# A minibinder against a butterfly GSKIP domain protein

The target was a GSKIP domain-containing protein from Papilionoidea, possibly one domain of a longer chain. The site covered its C-terminal helix and a neighbouring surface bearing acidic side chains. All structures and shifts in binding described here came from computation, and none from experiment.

Target sequence: MSEQVLDQNTWPKEAEAAINDIKKHVKTACISTALKNTNQCVYLNLTTLEDLNYCIEMSAAGFRVVGRKYDDTNLATIENMNYETPYALLNSISQKYRESFGGELMNKLLDLAKKTDG

Starting binder, 90 residues: MFKFFSYFKKFRLRRIIRKIGKDVAELVADDLIEYGLDSDEQIEKAADVSFKYVIFDKPSNKSDEYKIFKELFKKEFKKVVNKKIKKRKQ

This is the structural model for those sequences.
Amino acid sequence: MSEQVLDQNTWPKEAEAAINDIKKHVKTACISTALKNTNQCVYLNLTTLEDLNYCIEMSAAGFRVVGRKYDDTNLATIENMNYETPYALLNSISQKYRESFGGELMNKLLDLAKKTDG
Amino acid sequence: MFKFFSYFKKFRLRRIIRKIGKDVAELVADDLIEYGLDSDEQIEKAADVSFKYVIFDKPSNKSDEYKIFKELFKKEFKKVVNKKIKKRKQ
Repeated sequence: MSEQVLDQNTWPKEAEAAINDIKKHVKTACISTALKNTNQCVYLNLTTLEDLNYCIEMSAAGFRVVGRKYDDTNLATIENMNYETPYALLNSISQKYRESFGGELMNKLLDLAKKTDG
Repeated sequence: MFKFFSYFKKFRLRRIIRKIGKDVAELVADDLIEYGLDSDEQIEKAADVSFKYVIFDKPSNKSDEYKIFKELFKKEFKKVVNKKIKKRKQ
């Protein structure tokens, strides 16, 4: 355990970075205000494009679904799946994320084919 | 006090970048091949465009971290695409 790596003052900054990475492809992503962060973790509330709600624990182990409602950790005692990135989590739980992200990227890649053959 | 933070974040970021490269390639590889964008040169360019779109919005292309992350991403991206090309030839 090293409180110098990430702590309750720095987890929110890492969480904001993760939120910024995904916010275009979800309906809502924010840091929980009801579940206080600790030296070990911060909690996020997420609404997917499918209108499904999740509470996510972000820690050194990664991203873990801990609830199916905002501010809910009811699944924390039984859920063991940690995703390394918010992208990996969304790839697993949101088909509309996969369609939104993949489609946008493919459009840019097709533009590459139109501009150059090399 | 940021000594351990820098080490942990850097190590985690490299693992994250490799995973993202793999995942992004899985999202688009079949389409790339079906659209005929499957030469080594085209896959290299696709990896480069995908990295810029996904990993960094920032303009600095010369930082040592940017170069390292780009190569990690592209290696994993190309590996996935090439594996799918090889599988289709069977």

At the start, binder helices 2 and 3 lay against target Phe101, Leu105, Met106 and Leu109, while binder Arg15 paired with target Glu84. Each mutant was built on the incumbent, the best design so far, and compared with it.

## Helix 1 and the acidic surface

The first mutant combined Lys3Arg, Lys9Pro and Lys19Met, and was superior by the score. Arg3 formed a salt bridge with target Glu14 and Met19 packed on target Glu84, where neither lysine had held a steady contact. Pro9 made none. Binder Phe4 also settled against target Glu14 and Met58, and Phe5 against target Thr85. Better anchoring of helix 1 was a plausible reason, and all three changes were carried forward.

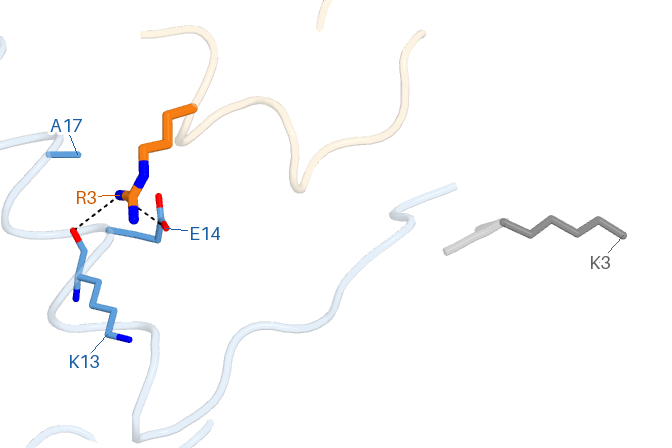
Lys3Arg near target Lys13, Glu14 and Ala17, with the old binder laid onto the new pose, the old side chain gray, the new one orange and target residues blue. The close-ups each come from a single predicted structure, whose polar contacts are dashed; the description keeps to bonds found in a majority of the models.

Arg3Glu, Phe11Met and Arg15Glu together were predicted to be very harmful. The charge reversals removed the salt bridges to target Glu14 and Glu84, and probably introduced repulsion between like charges. Position 11 had no steady target contact with either side chain.

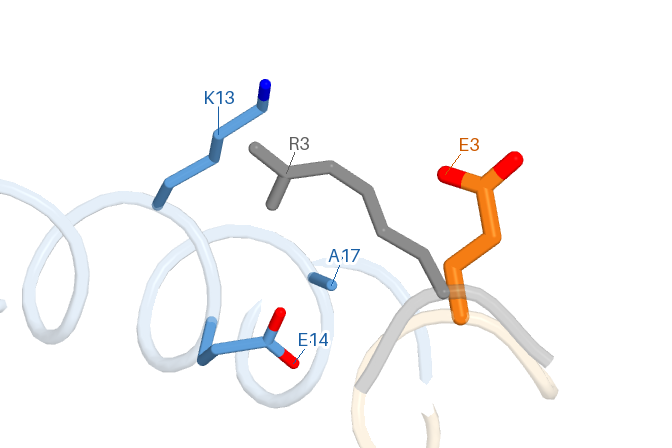
Arg3Glu beside target Lys13, Glu14 and Ala17.

A mutant carrying Phe5Val, Tyr35Asn and Tyr53Lys was far inferior by the score. It could not be placed on the target with confidence. Three aromatic contacts had been at stake: Phe5 on target Thr85, Tyr35 on target Leu110, and Tyr53 on target Phe101, Glu104, Leu105 and Lys108. Smaller or more polar replacements presumably covered those surfaces poorly.

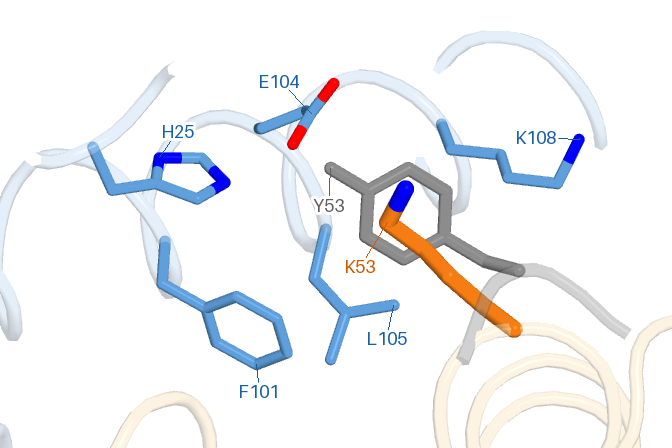
Tyr53Lys among target His25, Phe101, Glu104, Leu105 and Lys108.

Arg3Pro with Phe4Glu was predicted to do severe harm. Pro3 lost the salt bridge to target Glu14, and Glu4 lost the ring's packing on target Glu14, Met58 and Phe63. A carboxylate seemed ill suited to this partly oily, partly acidic spot. A new hydrogen bond from binder Ser6 to target Glu14 did not compensate.

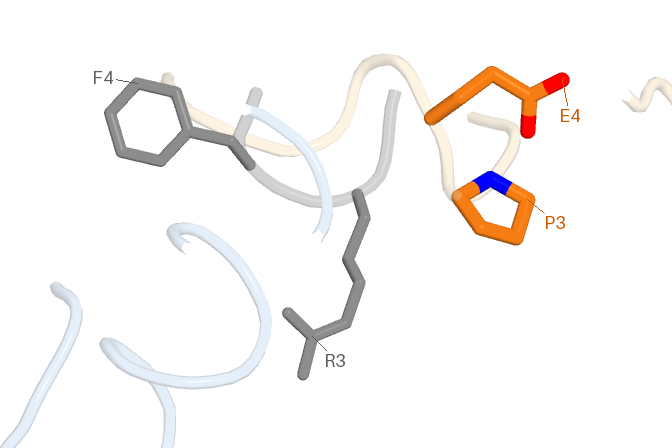
Phe4Glu and Arg3Pro, with the old binder laid onto the new pose and no target residue near enough to draw.

The combination of Phe4Tyr, Asp23Leu and Phe56Trp was inferior by the score. Although tyrosine added only a hydroxyl, Tyr4 kept no steady target contact, perhaps because that group was hard to bury. Binder Phe5, Tyr7 and Met19 lost contacts too. Leu23 packed on target Ala88, which the aspartate had only grazed, and position 56 remained without a steady partner.

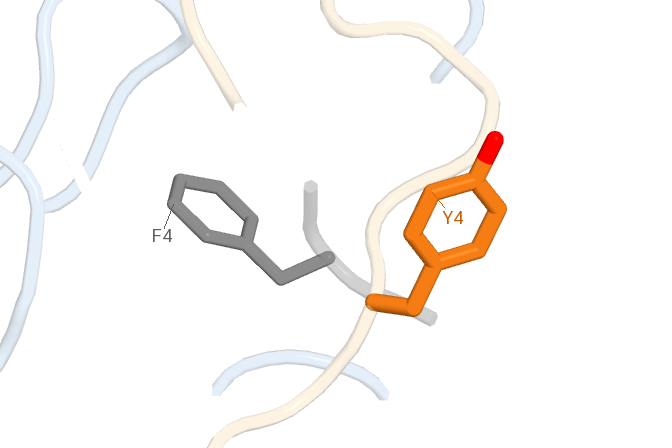
Phe4Tyr, with the old binder laid onto the new pose and no target residue within drawing range.

## Along the target's C-terminal helix

Val49Glu and Tyr53Phe were jointly predicted to be helpful. Phe53 gave up the tyrosine's hydrogen bond to target Glu104 but kept its packing on target Phe101, Glu104, Leu105 and Lys108, suggesting that the ring mattered more than the hydroxyl. Glu49 lay on target Leu109 and Leu112 as valine had. Binder Ala46 gained contact with target Leu109 while binder Leu32 lost it. These contacts did not clearly explain the gain. Both changes entered the incumbent.

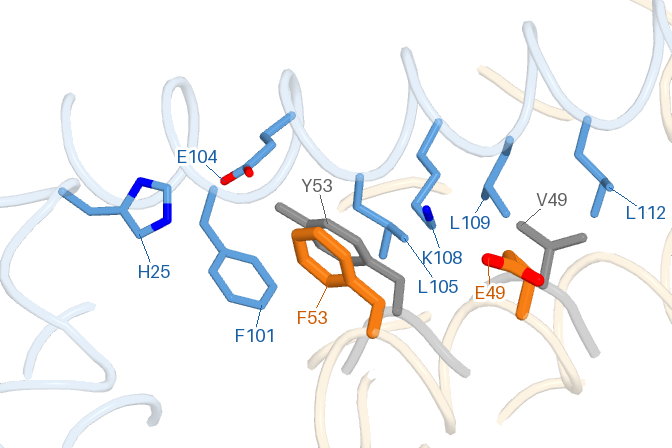
Tyr53Phe and Val49Glu with target His25, Phe101, Glu104, Leu105, Lys108, Leu109 and Leu112.

Pairing Asp23Val with Leu27Trp gave a mutant far inferior by the score. No reliable pose emerged. Leu27 had packed on target Arg98 and Phe101, where a bulky indole may not have fitted. Asp23 had only brushed target Ala88 and Asn91, though its replacement could also have contributed.

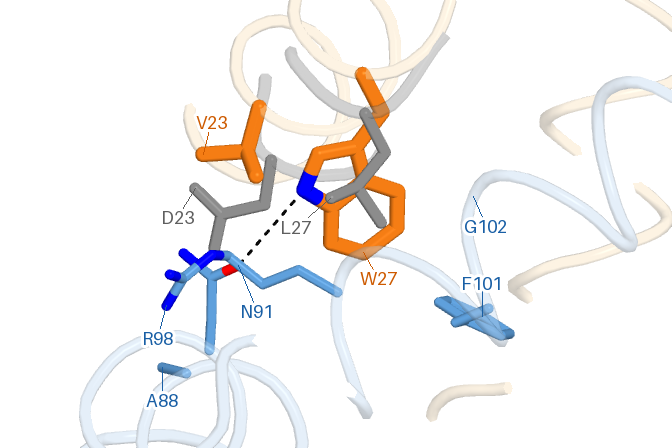
Leu27Trp and Asp23Val near target Ala88, Asn91, Arg98, Phe101 and Gly102.

Met1Arg, Tyr35Val and Val54Asn were predicted to be harmful as a set. Met1 had rested on target Asp21 and Tyr87, whereas Arg1 only skimmed target Ala17. Polar Asn54 retained little of valine's packing on target Phe101, while Val35 still reached target Leu110. Lost nonpolar contact at positions 1 and 54 was a likely cause.

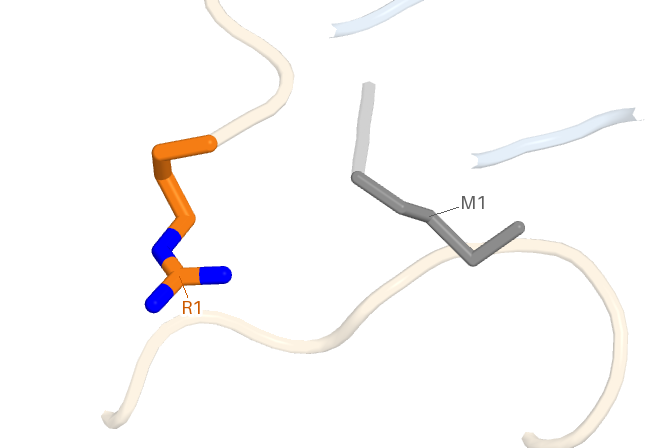
Met1Arg, with the old binder laid onto the new pose and no target residue close enough to show.

By the score, the mutant with Ser6Glu and Leu27Phe was greatly inferior. Phe27 kept leucine's contacts with target Arg98 and Phe101 and added target Gly102, while Glu6 lost serine's faint touch on target Gln4. Elsewhere, binder Arg3 lost its salt bridge and Phe5 left target Thr85. Either the larger ring or an acid near target Glu14 could have unsettled helix 1.

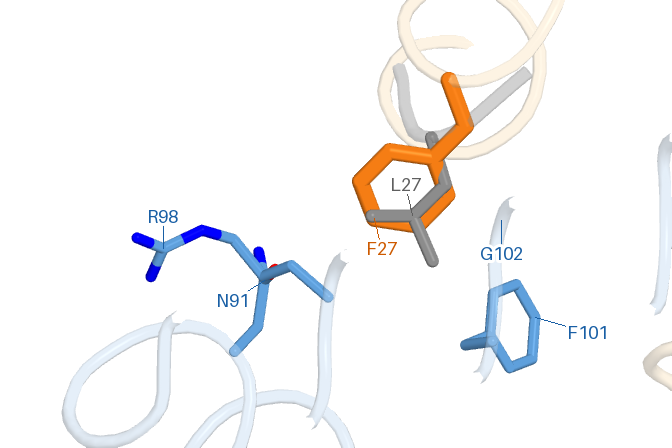
Leu27Phe beside target Asn91, Arg98, Phe101 and Gly102.

## The Glu84 loop and the hydrophobic face

Phe5Tyr with Arg12Leu was predicted to be strongly harmful. Arg12 had donated a hydrogen bond to the backbone of target Ala60 and formed a salt bridge with target Glu84, and leucine could do neither. Tyr5 left target Thr85 and merely grazed target Glu14, Ala18 and Asp21. The pose shifted, and binder Arg3 and Phe4 lost contacts, consistent with the loss of an anchor.

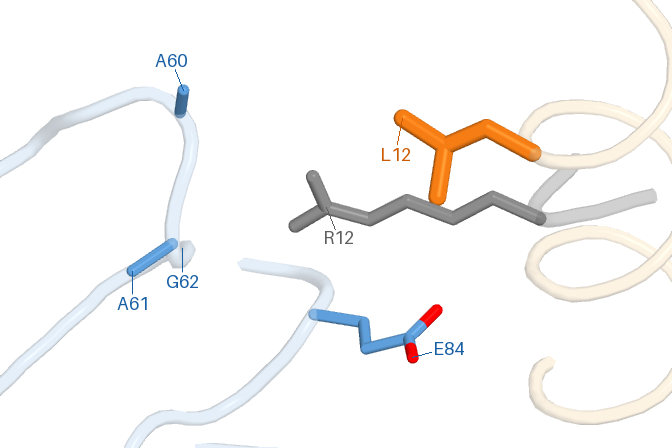
Arg12Leu near target Ala60, Ala61, Gly62 and Glu84.

Leu27Thr, Ala46Val and Phe53His left the design far inferior by the score. The shorter Thr27 hardly reached target Arg98 and Phe101. His53 kept target Glu104, Leu105 and Lys108 but lost Phe101, so two polar replacements had withdrawn from the same target ring, a likely cost. Val46 packed on target Leu109 just as alanine had.

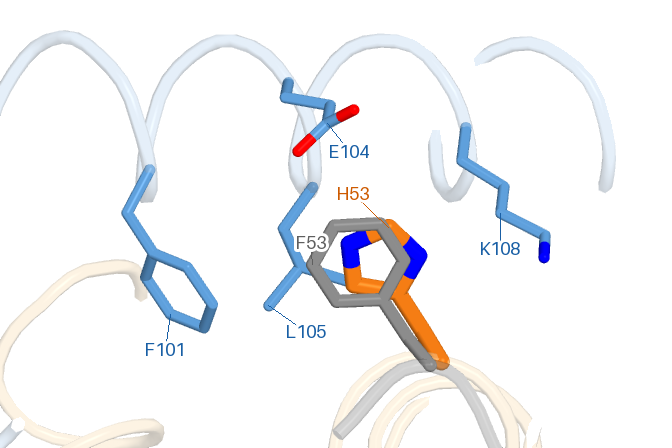
Phe53His with target Phe101, Glu104, Leu105 and Lys108.

The prediction for Val28Trp with Leu37Ile was one of serious harm. The complex had no dependable pose. Val28 had nestled against target Leu105, Met106 and Leu109, probably leaving too little room for tryptophan. Leu37 had packed on target Ala113, and isoleucine looked the milder change, though it was not tested alone.

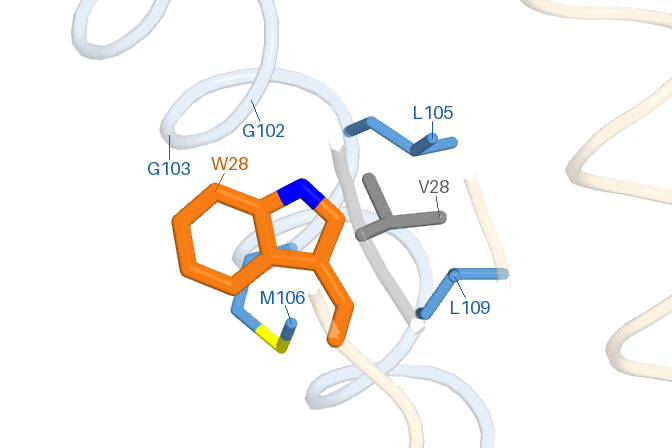
Val28Trp among target Gly102, Gly103, Leu105, Met106 and Leu109.

## The binder's N-terminus and the interface rim

Met1Leu, Ser6Lys and Asp31Gly were predicted to be harmless, leaving the score about level. Leu1 stayed on target Tyr87, added target Thr85 and made a backbone hydrogen bond to target Asp21, apparently a fair substitute for methionine. Lys6 grazed target Gln4 as serine had, and Gly31 gave up most of the aspartate's contact with target Met106. The incumbent was retained.

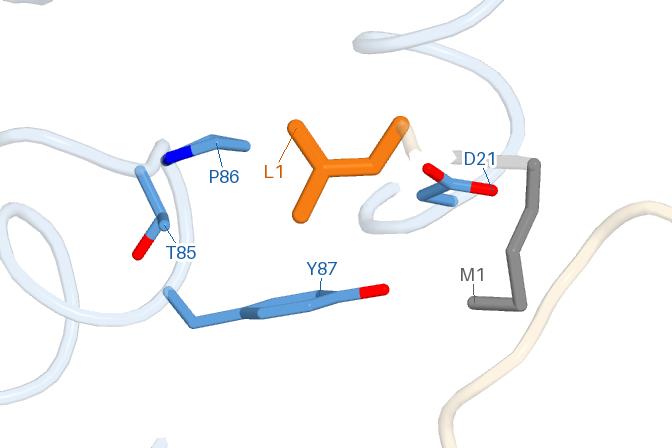
Met1Leu near target Asp21, Thr85, Pro86 and Tyr87, with the old binder laid onto the new pose.

Asp31Gly, now paired with Lys45Ala, was superior by the score. Gly31 again scarcely met target Met106. Lys45 had only brushed target Leu112 and Thr116, and Ala45 still brushed Leu112. Binder Met1 gained a backbone hydrogen bond to target Asp21. Removing charges beside nonpolar surface may have helped, but the local contacts showed no clear gain. This mutant became the incumbent.

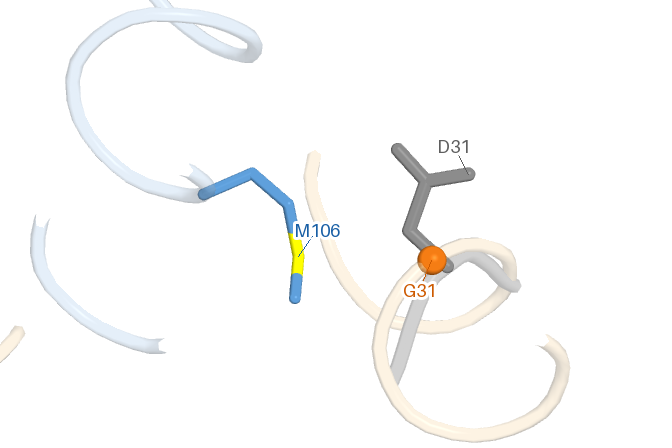
Asp31Gly beside target Met106.

Ser39Thr, Gln42Arg and Ser60Asn scored about the same as the incumbent and were not kept. Arg42 made a hydrogen bond to target Thr116 and a salt bridge with target Asp117, where glutamine had made no steady contact. Such bonds at an exposed chain end may have added little over bonds to water. Positions 39 and 60 stayed clear of the target.

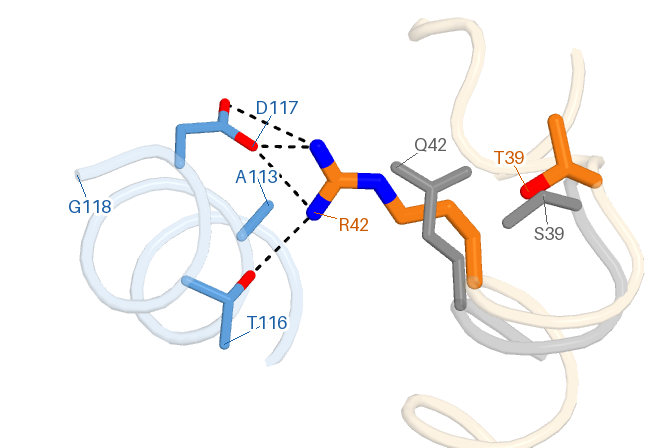
Gln42Arg and Ser39Thr with target Ala113, Thr116, Asp117 and Gly118.

## Aromatic residues of helix 1

Together, Phe4Ala, Phe5Arg and Val28Ala were predicted to be very harmful. Ala4 lost all of the ring's packing on target Leu6, Trp11, Glu14, Met58 and Phe63. Ala28 kept target Leu105 but not Met106 or Leu109. The pose moved, and Arg5 traded target Thr85 for packing on target Ala17 and a salt bridge with target Asp21, which apparently could not replace the lost nonpolar packing.

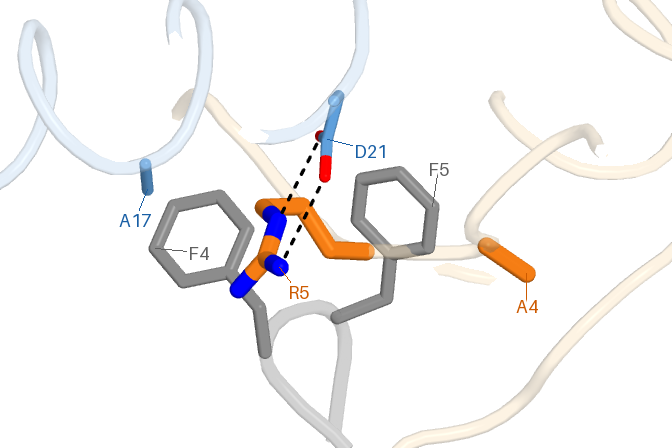
Phe4Ala and Phe5Arg near target Ala17 and Asp21, with the old binder laid onto the new pose.

Tyr7His with Val24Ile was inferior by the score. Tyr7 had covered target Gln4, Leu6 and Glu14, but the smaller His7 kept only Leu6, which binder Phe4 no longer reached. Ile24 packed on target Phe101, whereas valine had only grazed target Leu105. Looser packing around helix 1 may have outweighed that gain.

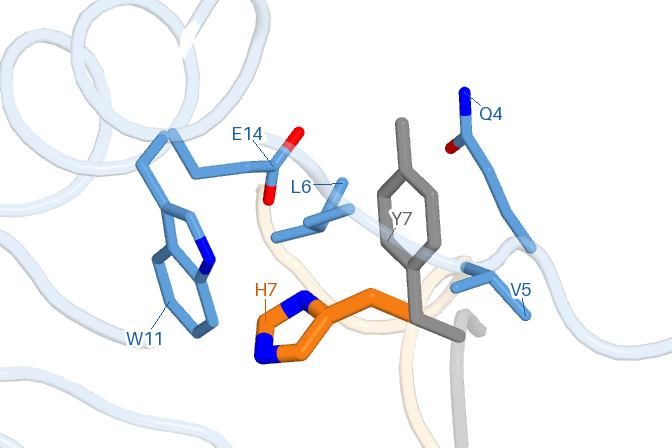
Tyr7His with target Gln4, Val5, Leu6, Trp11 and Glu14.

## What the target wanted from a binder

The best design carried Lys3Arg, Lys9Pro, Lys19Met, Asp31Gly, Lys45Ala, Val49Glu and Tyr53Phe. It was far superior to the start by the score, with a confidently predicted interface.

Its sequence: MFRFFSYFPKFRLRRIIRMIGKDVAELVADGLIEYGLDSDEQIEAAADESFKFVIFDKPSNKSDEYKIFKELFKKEFKKVVNKKIKKRKQ

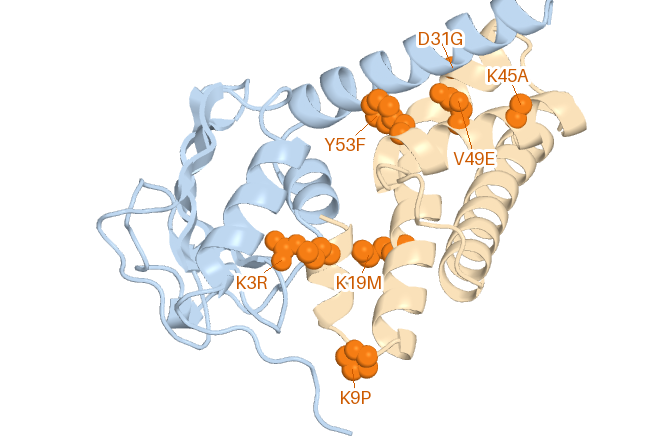
The whole final complex, with the target pale blue, the binder pale orange and side chains that differ from the start as orange spheres.

Because changes came in groups, the lessons for single positions were inferences. On the acidic surface, the predictions favored binder arginines: Arg3 facing target Glu14, and Arg12 and Arg15 facing target Glu84. Nearby they favored phenylalanine at binder position 4, against target Trp11, Met58 and Phe63, and at position 5, against target Thr85. Tyr7 and a nonpolar methionine or leucine at position 1 completed that patch.

Along the target's C-terminal helix, the predictions favored nonpolar side chains of matched size: binder Leu27, Phe53 and Val54 around target Phe101, and binder Val28 against target Leu105, Met106 and Leu109. Small residues suited rim positions 31 and 45, and glutamate was accepted at 49.

The predictions argued against removing or reversing the three arginine charges, replacing Phe4 or Phe5 even with tyrosine, making positions 27 and 28 larger or smaller, and putting polar side chains at 53 or 54 against target Phe101.